Student: The target is the chaperone modulatory protein CbpM from Rhodospirillales: MDRNDMDQHGARWRTEEVLATCRRVSSAQLTVWVERHWLRPRHEGTGFVFSAADMARLELICDLREDLALDDEAMPVVLSLLDTVYGLRRRLRVLAEAIGDLPPEARYLLQDELRKREEKEE

The starting nanobody is: QVQLVESGGGLVQPGGSLRLSCAASGFALDYYDTTWVRQAPGKGPEWIAVIDMQGNPYRTDSTKGRFTISRDNAKNTLYLQMTSLKPEDTALYYCAKIGYINFSKYYRGPGTQVTVSS

The two are predicted to dock like this:
Amino acid sequence: MDRNDMDQHGARWRTEEVLATCRRVSSAQLTVWVERHWLRPRHEGTGFVFSAADMARLELICDLREDLALDDEAMPVVLSLLDTVYGLRRRLRVLAEAIGDLPPEARYLLQDELRKREEKEE
Amino acid sequence: QVQLVESGGGLVQPGGSLRLSCAASGFALDYYDTTWVRQAPGKGPEWIAVIDMQGNPYRTDSTKGRFTISRDNAKNTLYLQMTSLKPEDTALYYCAKIGYINFSKYYRGPGTQVTVSS
């Protein structure tokens, strides 16, 4: 997932700001989660910089631990699966936007062709 | 710092329209499911509409067809377009960011008052 590299809001959080914003994680926990690659903030200058995507991922990890009691051994598996799902959803969204930008006649022909191909596979 | 600030409320006549806005800061709206909730005096909160991370809207039966949720990712702002307003729509309207796992865990703004009265 490349949304971390293309933060559309330009917002950035330093470690101290992350800890102030997310009261559910300690400094020690945050360090461990970065070391385990559960979070992959960018290293800039003397420390880490967290994007909007990094902040969302941090919240997801906290929710998984608190609401599903997900243990440390299962976490990387779940995060990897979710990364795959979000990646596929992003690709589908980009494709849908590109189709929506087509002239009506081209969009109509494409939709008809997709319907034919889906009928063949079923 | 996570913050949600609603605006656009006010006094409106029955049959009128309003567009509520919810400006978000400290997080990007399109990473979460987000929602509009209303609460009338003496009543519990009522979920009105949800928009998921992909931008798909979902509405409750009680606002069927009259209220539309939308999101502008570039402005990091959530909207609620209300039409054909009725006196029973009078309430405090607030937006909220929903937790990933537990739907009942959410962060809300202070809200904006909508009053529908002749």

Tutor: All the structures and binding outcomes we discuss are computed predictions, not laboratory measurements.

Student: Numbering each chain sequentially, the first step is F27L+Y100G+I101V in the nanobody. What happens?

Tutor: It is predicted to be severely damaging. In the starting CDR3, Y100 lies against the target's E59, L60 and D63, while I101 touches D63, L64, D67 and L68. F27, in CDR1, has no lasting target contact. The variant cannot be placed reliably on CbpM. Removing a ring and shortening its neighbor plausibly costs hydrophobic packing, but the three mutations are not separated. The start remains the incumbent, our best design so far.

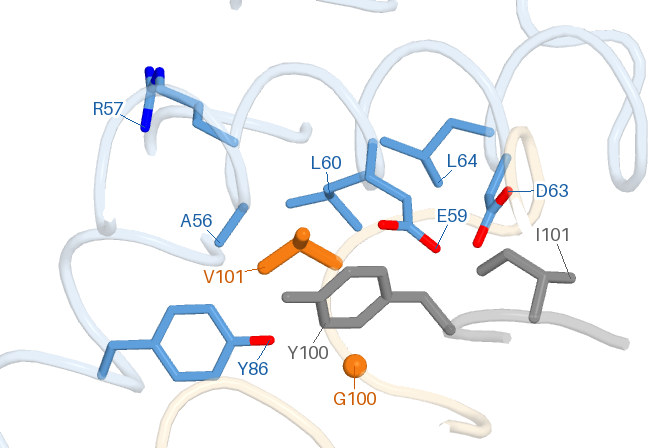
Y100G and I101V are overlaid on the incumbent's pose near target E59, L60, D63 and L64, with old side chains gray, new ones orange and target residues blue. In every panel, a dashed line is a polar contact in that particular model; the text goes by what most predictions agree on, which may be fewer bonds.

Student: What about Y31K, in CDR1?

Tutor: Predicted affinity falls sharply. The tyrosine covers A52, A53 and A56 on a target helix, and with lysine no dependable binding mode emerges. Alanines offer a shallow nonpolar surface, which probably suits a flat ring better than a flexible, charged chain.

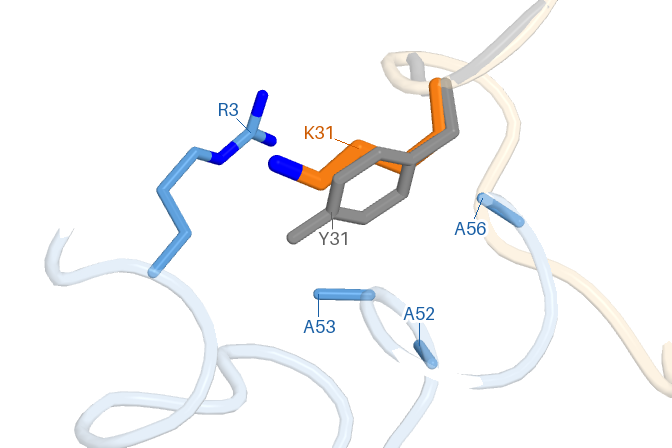
Y31K is overlaid on the incumbent's pose beside target R3, A52, A53 and A56.

Student: And I101Y?

Tutor: That variant is predicted to bind far more weakly, and its position on the target is uncertain. Isoleucine rests against the target's L64 and L68, alongside D63 and D67. I infer that tyrosine is too large or differently shaped for that spot.

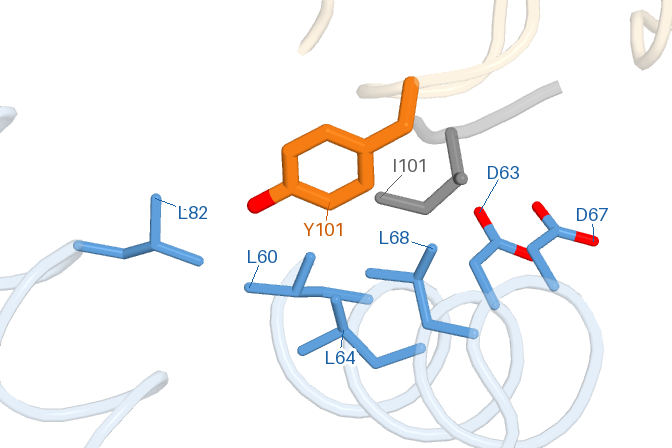
I101Y is shown with target residues including D63, L64, D67 and L68.

Student: How does N56F, in CDR2, fare?

Tutor: It is predicted to be advantageous and gives us a new incumbent. Neither the asparagine nor the phenylalanine holds a consistent target contact here. Nearby, however, the binder's Q54 gains a hydrogen bond to target R89 and settles against R93. The benefit may be indirect, through the way CDR2 sits.

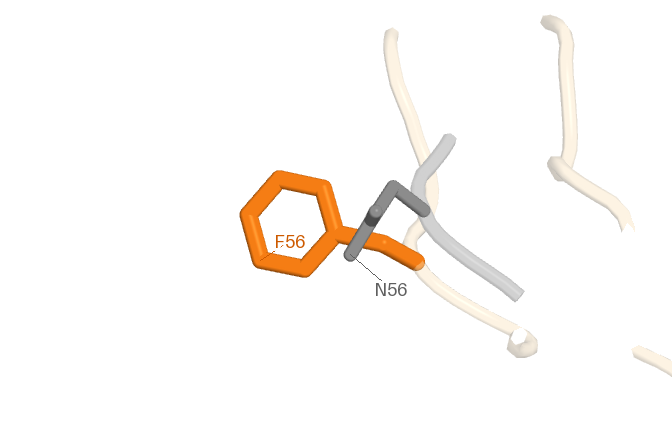
N56F is shown with no target residue close enough to draw.

Student: On that background, what does D33Y+I98L+G99N do?

Tutor: Predicted affinity rises, and all three carry forward. In CDR3, G99 only grazes the target's D63, whereas N99 rests against it and hydrogen bonds to both D63 and D67. An amide is a natural donor to these carboxylates. Positions 33 and 98 have no persistent contact before or after. Meanwhile the binder's I101 leaves target L68, and its K105 loses both a salt bridge to E66 and an unfavorable approach to R24. N99 is the most visible explanation, though this step does not isolate it.

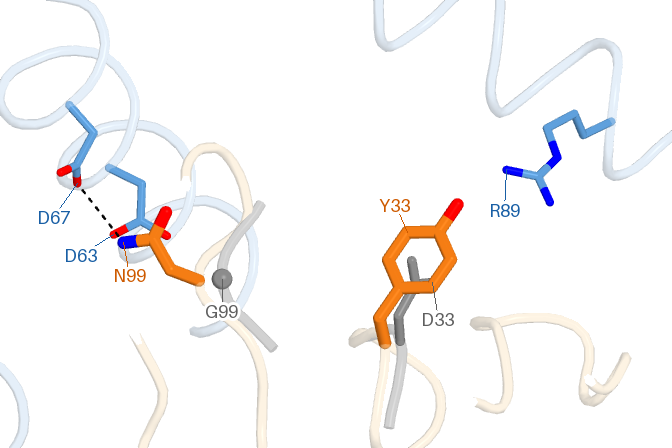
G99N and D33Y are shown with target D63, D67 and R89.

Student: Next is D30G+Y58T. How does it compare?

Tutor: The pair is predicted to bind more tightly and joins the incumbent. In CDR1, D30's hydrogen bond to target H9 disappears, as does the binder's A28 contact with H9, and G30 merely brushes target M6. Position 58, in CDR2, has no regular partner either way. These contacts do not explain the gain.

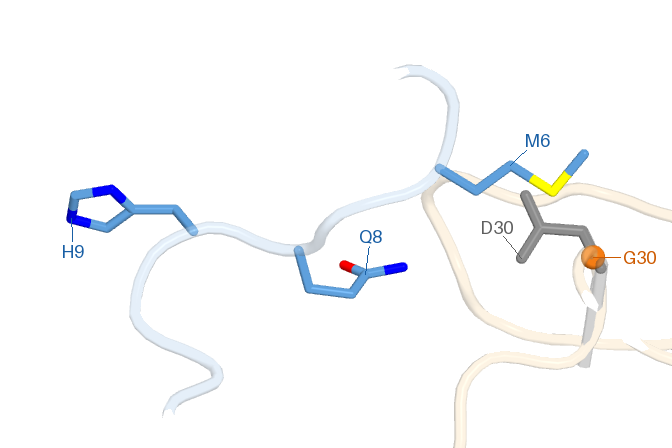
D30G is shown with target M6, Q8 and H9.

Student: What comes of Y32R+D52Q?

Tutor: A large fall in predicted affinity. Y32, in CDR1, lies against target A56 and E59 and hydrogen bonds to E59. Arginine trades that for salt bridges to E59 and D63. In CDR2, the neutral Q52 loses the salt bridge that D52 makes with target R89, and F56 replaces Q54 in leaning on that arginine. Either mutation could be responsible, and the new salt bridges evidently do not compensate.

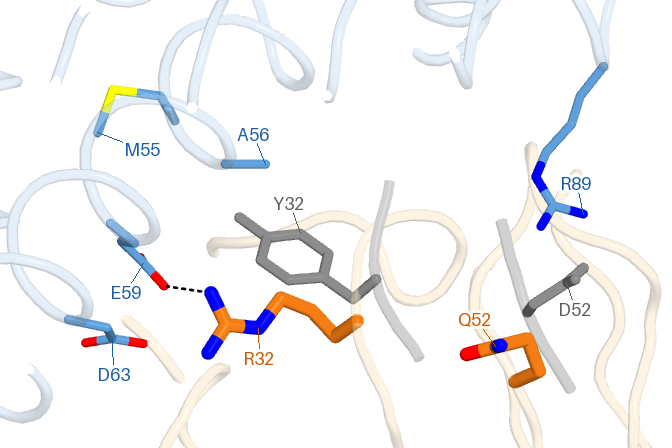
Y32R and D52Q are shown with target M55, A56, E59, D63 and R89.

Student: And P57I?

Tutor: This mutation is predicted to be advantageous, so it is kept. Neither side chain engages the target steadily, but their CDR2 neighbors gain: Q54 now touches target R90, and F56 lies against R89 and L92. Proline restricts the backbone, so replacing it may let the loop settle more closely against that helix.

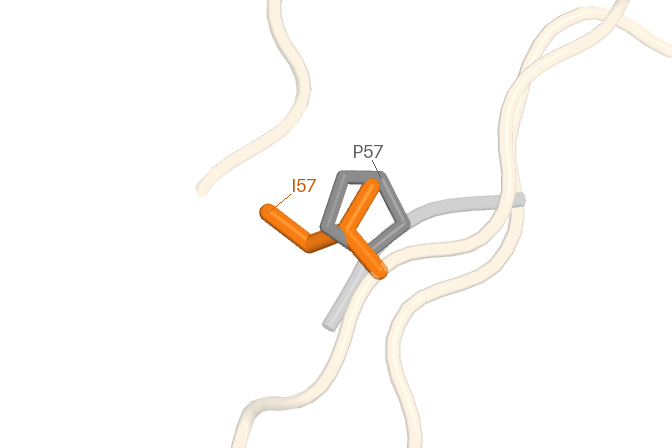
P57I is shown with no target residue within drawing range.

Student: What does Y100A do to this incumbent?

Tutor: It is predicted to bind more weakly. Alanine keeps the backbone hydrogen bond to target D63 but gives up the ring's packing against E59, L60 and D63. The binder's F56 also loses target L92. This suggests that the tyrosine side chain contributes something beyond the backbone's bond.

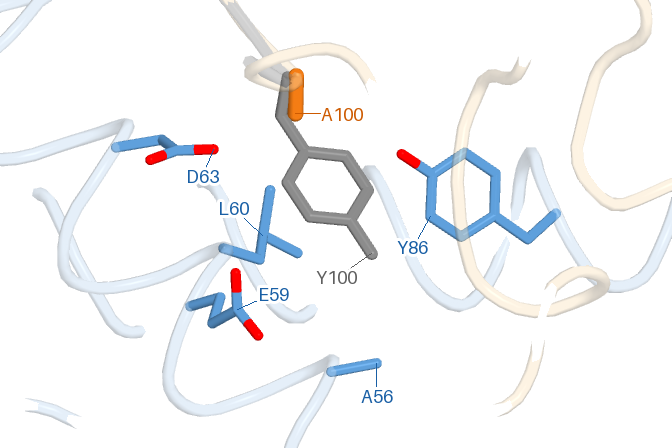
Y100A is shown with target A56, E59, L60, D63 and Y86.

Student: What if Y32R is made alone?

Tutor: It is predicted to be highly damaging, even with D52 intact. Arginine still touches target A56 and forms a salt bridge with E59, but tyrosine's packing against that glutamate is gone. The site seems to prefer a rigid ring bearing a hydrogen bonding group to a simple opposite charge.

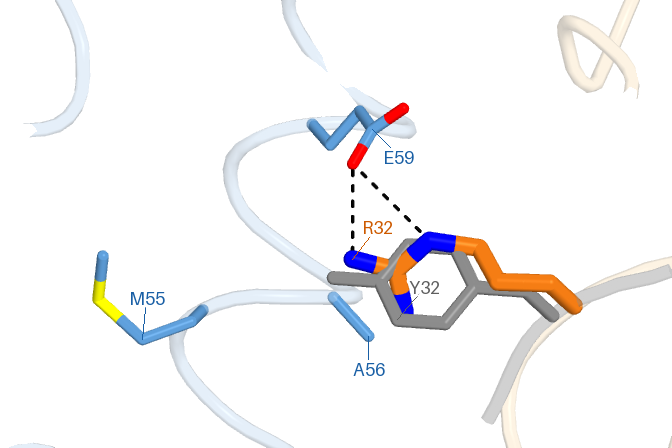
Y32R is shown with target M55, A56 and E59.

Student: How about G30Q+M53Y+I101K?

Tutor: Predicted affinity drops steeply, and no convincing complex emerges. In the incumbent, G30 skims target M6, M53 rests on Y86, and I101 meets D63, L64 and D67. Lysine might look suited to those aspartates, but it also puts a charge beside a leucine. Given I101Y, I suspect position 101, although the other mutations may share the blame.

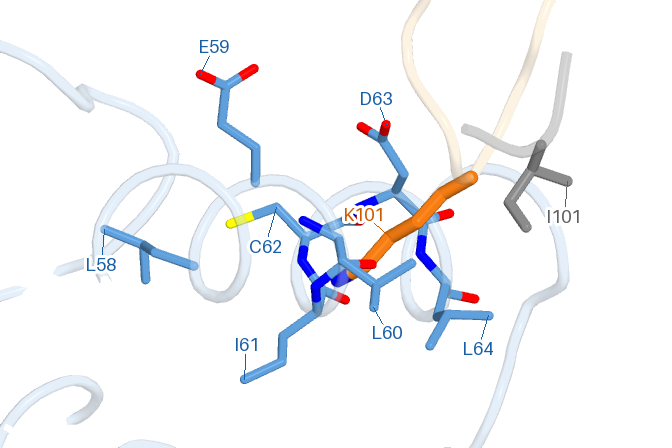
I101K is overlaid on the incumbent's pose beside target residues L58 through L64.

Student: What is the outcome of D52W?

Tutor: The variant is predicted to bind much more weakly. Aspartate's salt bridge with target R89 gives way to a glancing contact. The binder's Q54 also loses its hydrogen bond to R89 and its contacts with Y86 and R90. Tryptophan removes the complementary charge, and its bulk probably disturbs the neighboring loop as well.

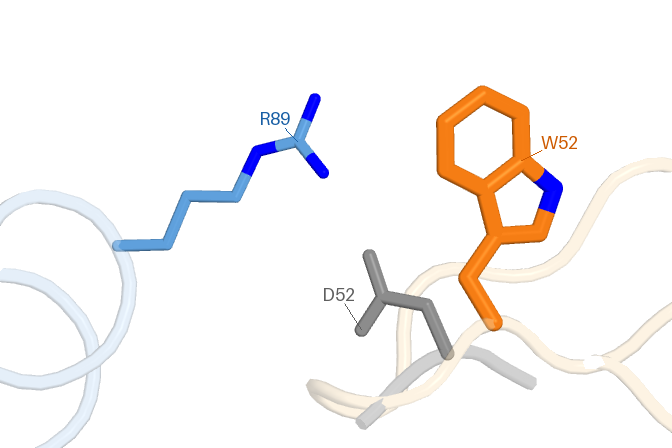
D52W is shown with target R89.

Student: And K97N, at the base of CDR3?

Tutor: That is predicted to be severely damaging. K97 forms a salt bridge with target E59, and the variant has no trustworthy placement. Asparagine is shorter and uncharged, so it likely lacks both the reach and the attraction. E59 also meets the binder's Y32 and Y100, so this bridge may help anchor the whole cluster.

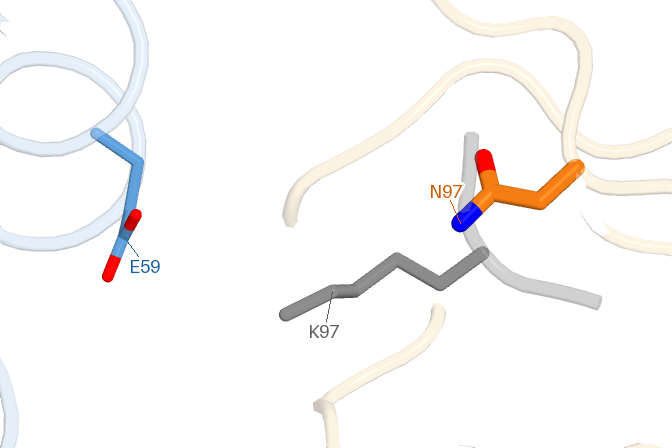
K97N is shown with target E59.

Student: What happens with Y100P?

Tutor: Predicted affinity falls a long way. Proline retains only a faint contact with target D63, losing both the ring's packing and the backbone hydrogen bond. Alanine keeps that bond and suffers less. Proline has no backbone NH to donate and may also bend the loop, either of which could explain the difference.

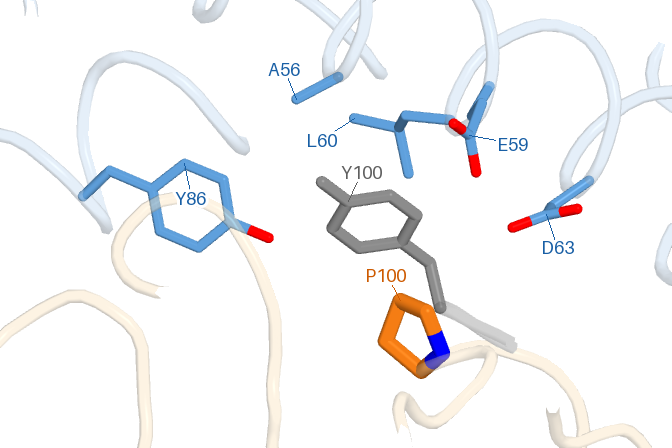
Y100P is shown with target A56, E59, L60, D63 and Y86.

Student: How does Q54D+N99R+Y100R do?

Tutor: The combination is predicted to be strongly damaging. D54 forms a salt bridge with target R89 and a backbone hydrogen bond to R93, but lacks glutamine's contacts with Y86 and R90. R99 replaces asparagine's hydrogen bonds with salt bridges to target D63, E66 and D67, while approaching the positive R24. R100 touches target L60 and Y86 but loses E59 and D63, including the backbone bond. Elsewhere, the binder's I101 regains L68 and its K105 stops resting on D67. No single culprit is isolated, but added charge pairs appear to be no substitute for fit.

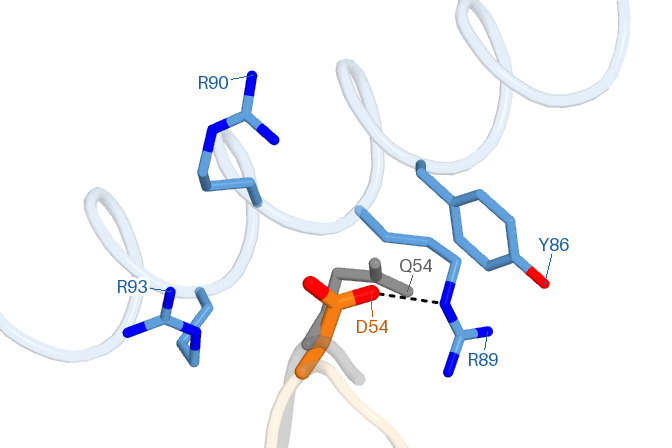
Q54D is shown with target Y86, R89, R90 and R93.

Student: What about Q54D+F56N?

Tutor: Predicted affinity falls. Returning position 56 to asparagine removes the ring's contacts with target R89, L92 and R93. D54 pairs with R93 in place of glutamine's broader contacts, and the binder's D52 loses its bridge to R89. This agrees with the earlier benefit of N56F, while leaving the effect of Q54D alone unknown.

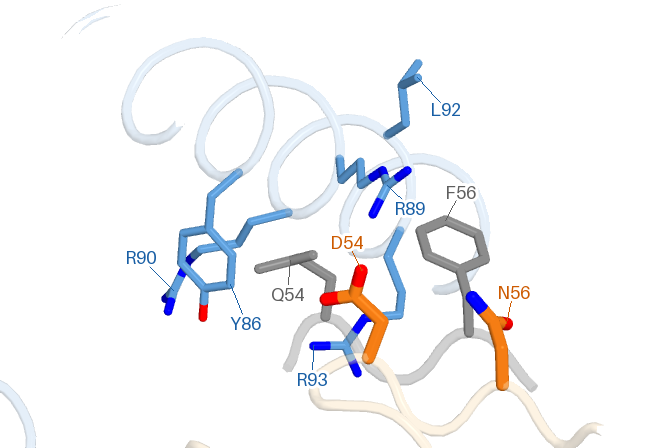
Q54D and F56N are shown with target Y86, R89, R90, L92 and R93.

Student: And F56Y+I101L+N102D?

Tutor: That variant is predicted to bind far more weakly. Y56 keeps target R89 but loses L92 and R93. L101 retains isoleucine's partners and adds L68. N102 lies against target D67, whereas D102 hardly reaches it, and the binder's K105 loses its packing there too. Repulsion between the aspartates is plausible, as is a poor fit for the new hydroxyl, but we cannot apportion the loss among these seemingly conservative mutations.

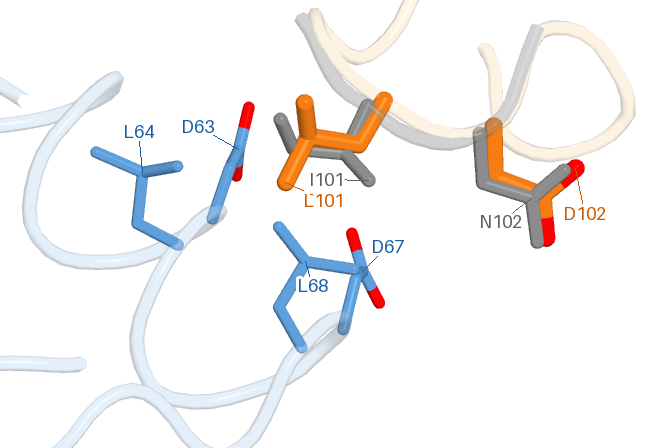
I101L and N102D are shown with target D63, L64, D67 and L68.

Student: Which design comes out best overall?

Tutor: The incumbent carrying D30G+D33Y+N56F+P57I+Y58T+I98L+G99N, which is predicted to bind far more tightly than the start and has a confidently modelled interface. Its sequence is: QVQLVESGGGLVQPGGSLRLSCAASGFALGYYYTTWVRQAPGKGPEWIAVIDMQGFITRTDSTKGRFTISRDNAKNTLYLQMTSLKPEDTALYYCAKLNYINFSKYYRGPGTQVTVSS

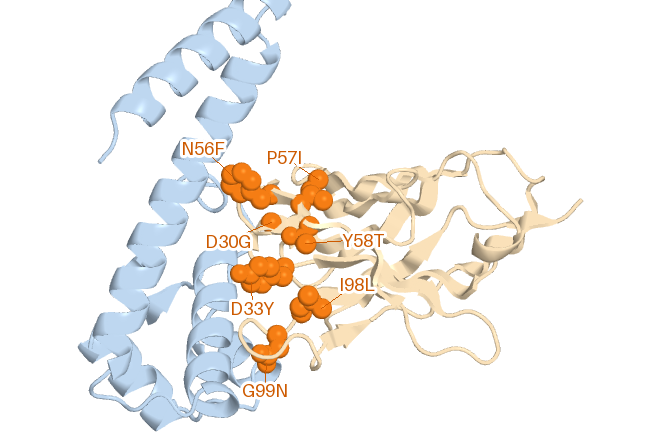
The whole final complex has the target in pale blue and the binder in pale orange, with side chains that differ from the start as orange spheres.

Student: So what does CbpM want from a binder?

Tutor: Along the target's stretch from A52 to D67, the predictions favor close packing supported by well placed polar groups. That means the binder's Y31 over the alanines, Y32 against A56 and E59, and a positive K97 paired with E59. Y100 supplies both a ring against L60 and a backbone bond to D63, while I101 fits a branched nonpolar chain against L64. The best design also offers N99 to target D63 and D67, with N102 and K105 beside D67, though none of those three is tested alone.

Along the target's Y86 to R93, they favor an acidic D52 facing R89 and an aromatic F56, followed by isoleucine rather than proline. M53 and Q54 complete that patch in the best design.

They disfavor swapping the interface tyrosines for lysine or arginine merely because the target surface is acidic, putting bulky rings at binder positions 52 or 101, removing the charge at 97, and placing alanine or especially proline at 100.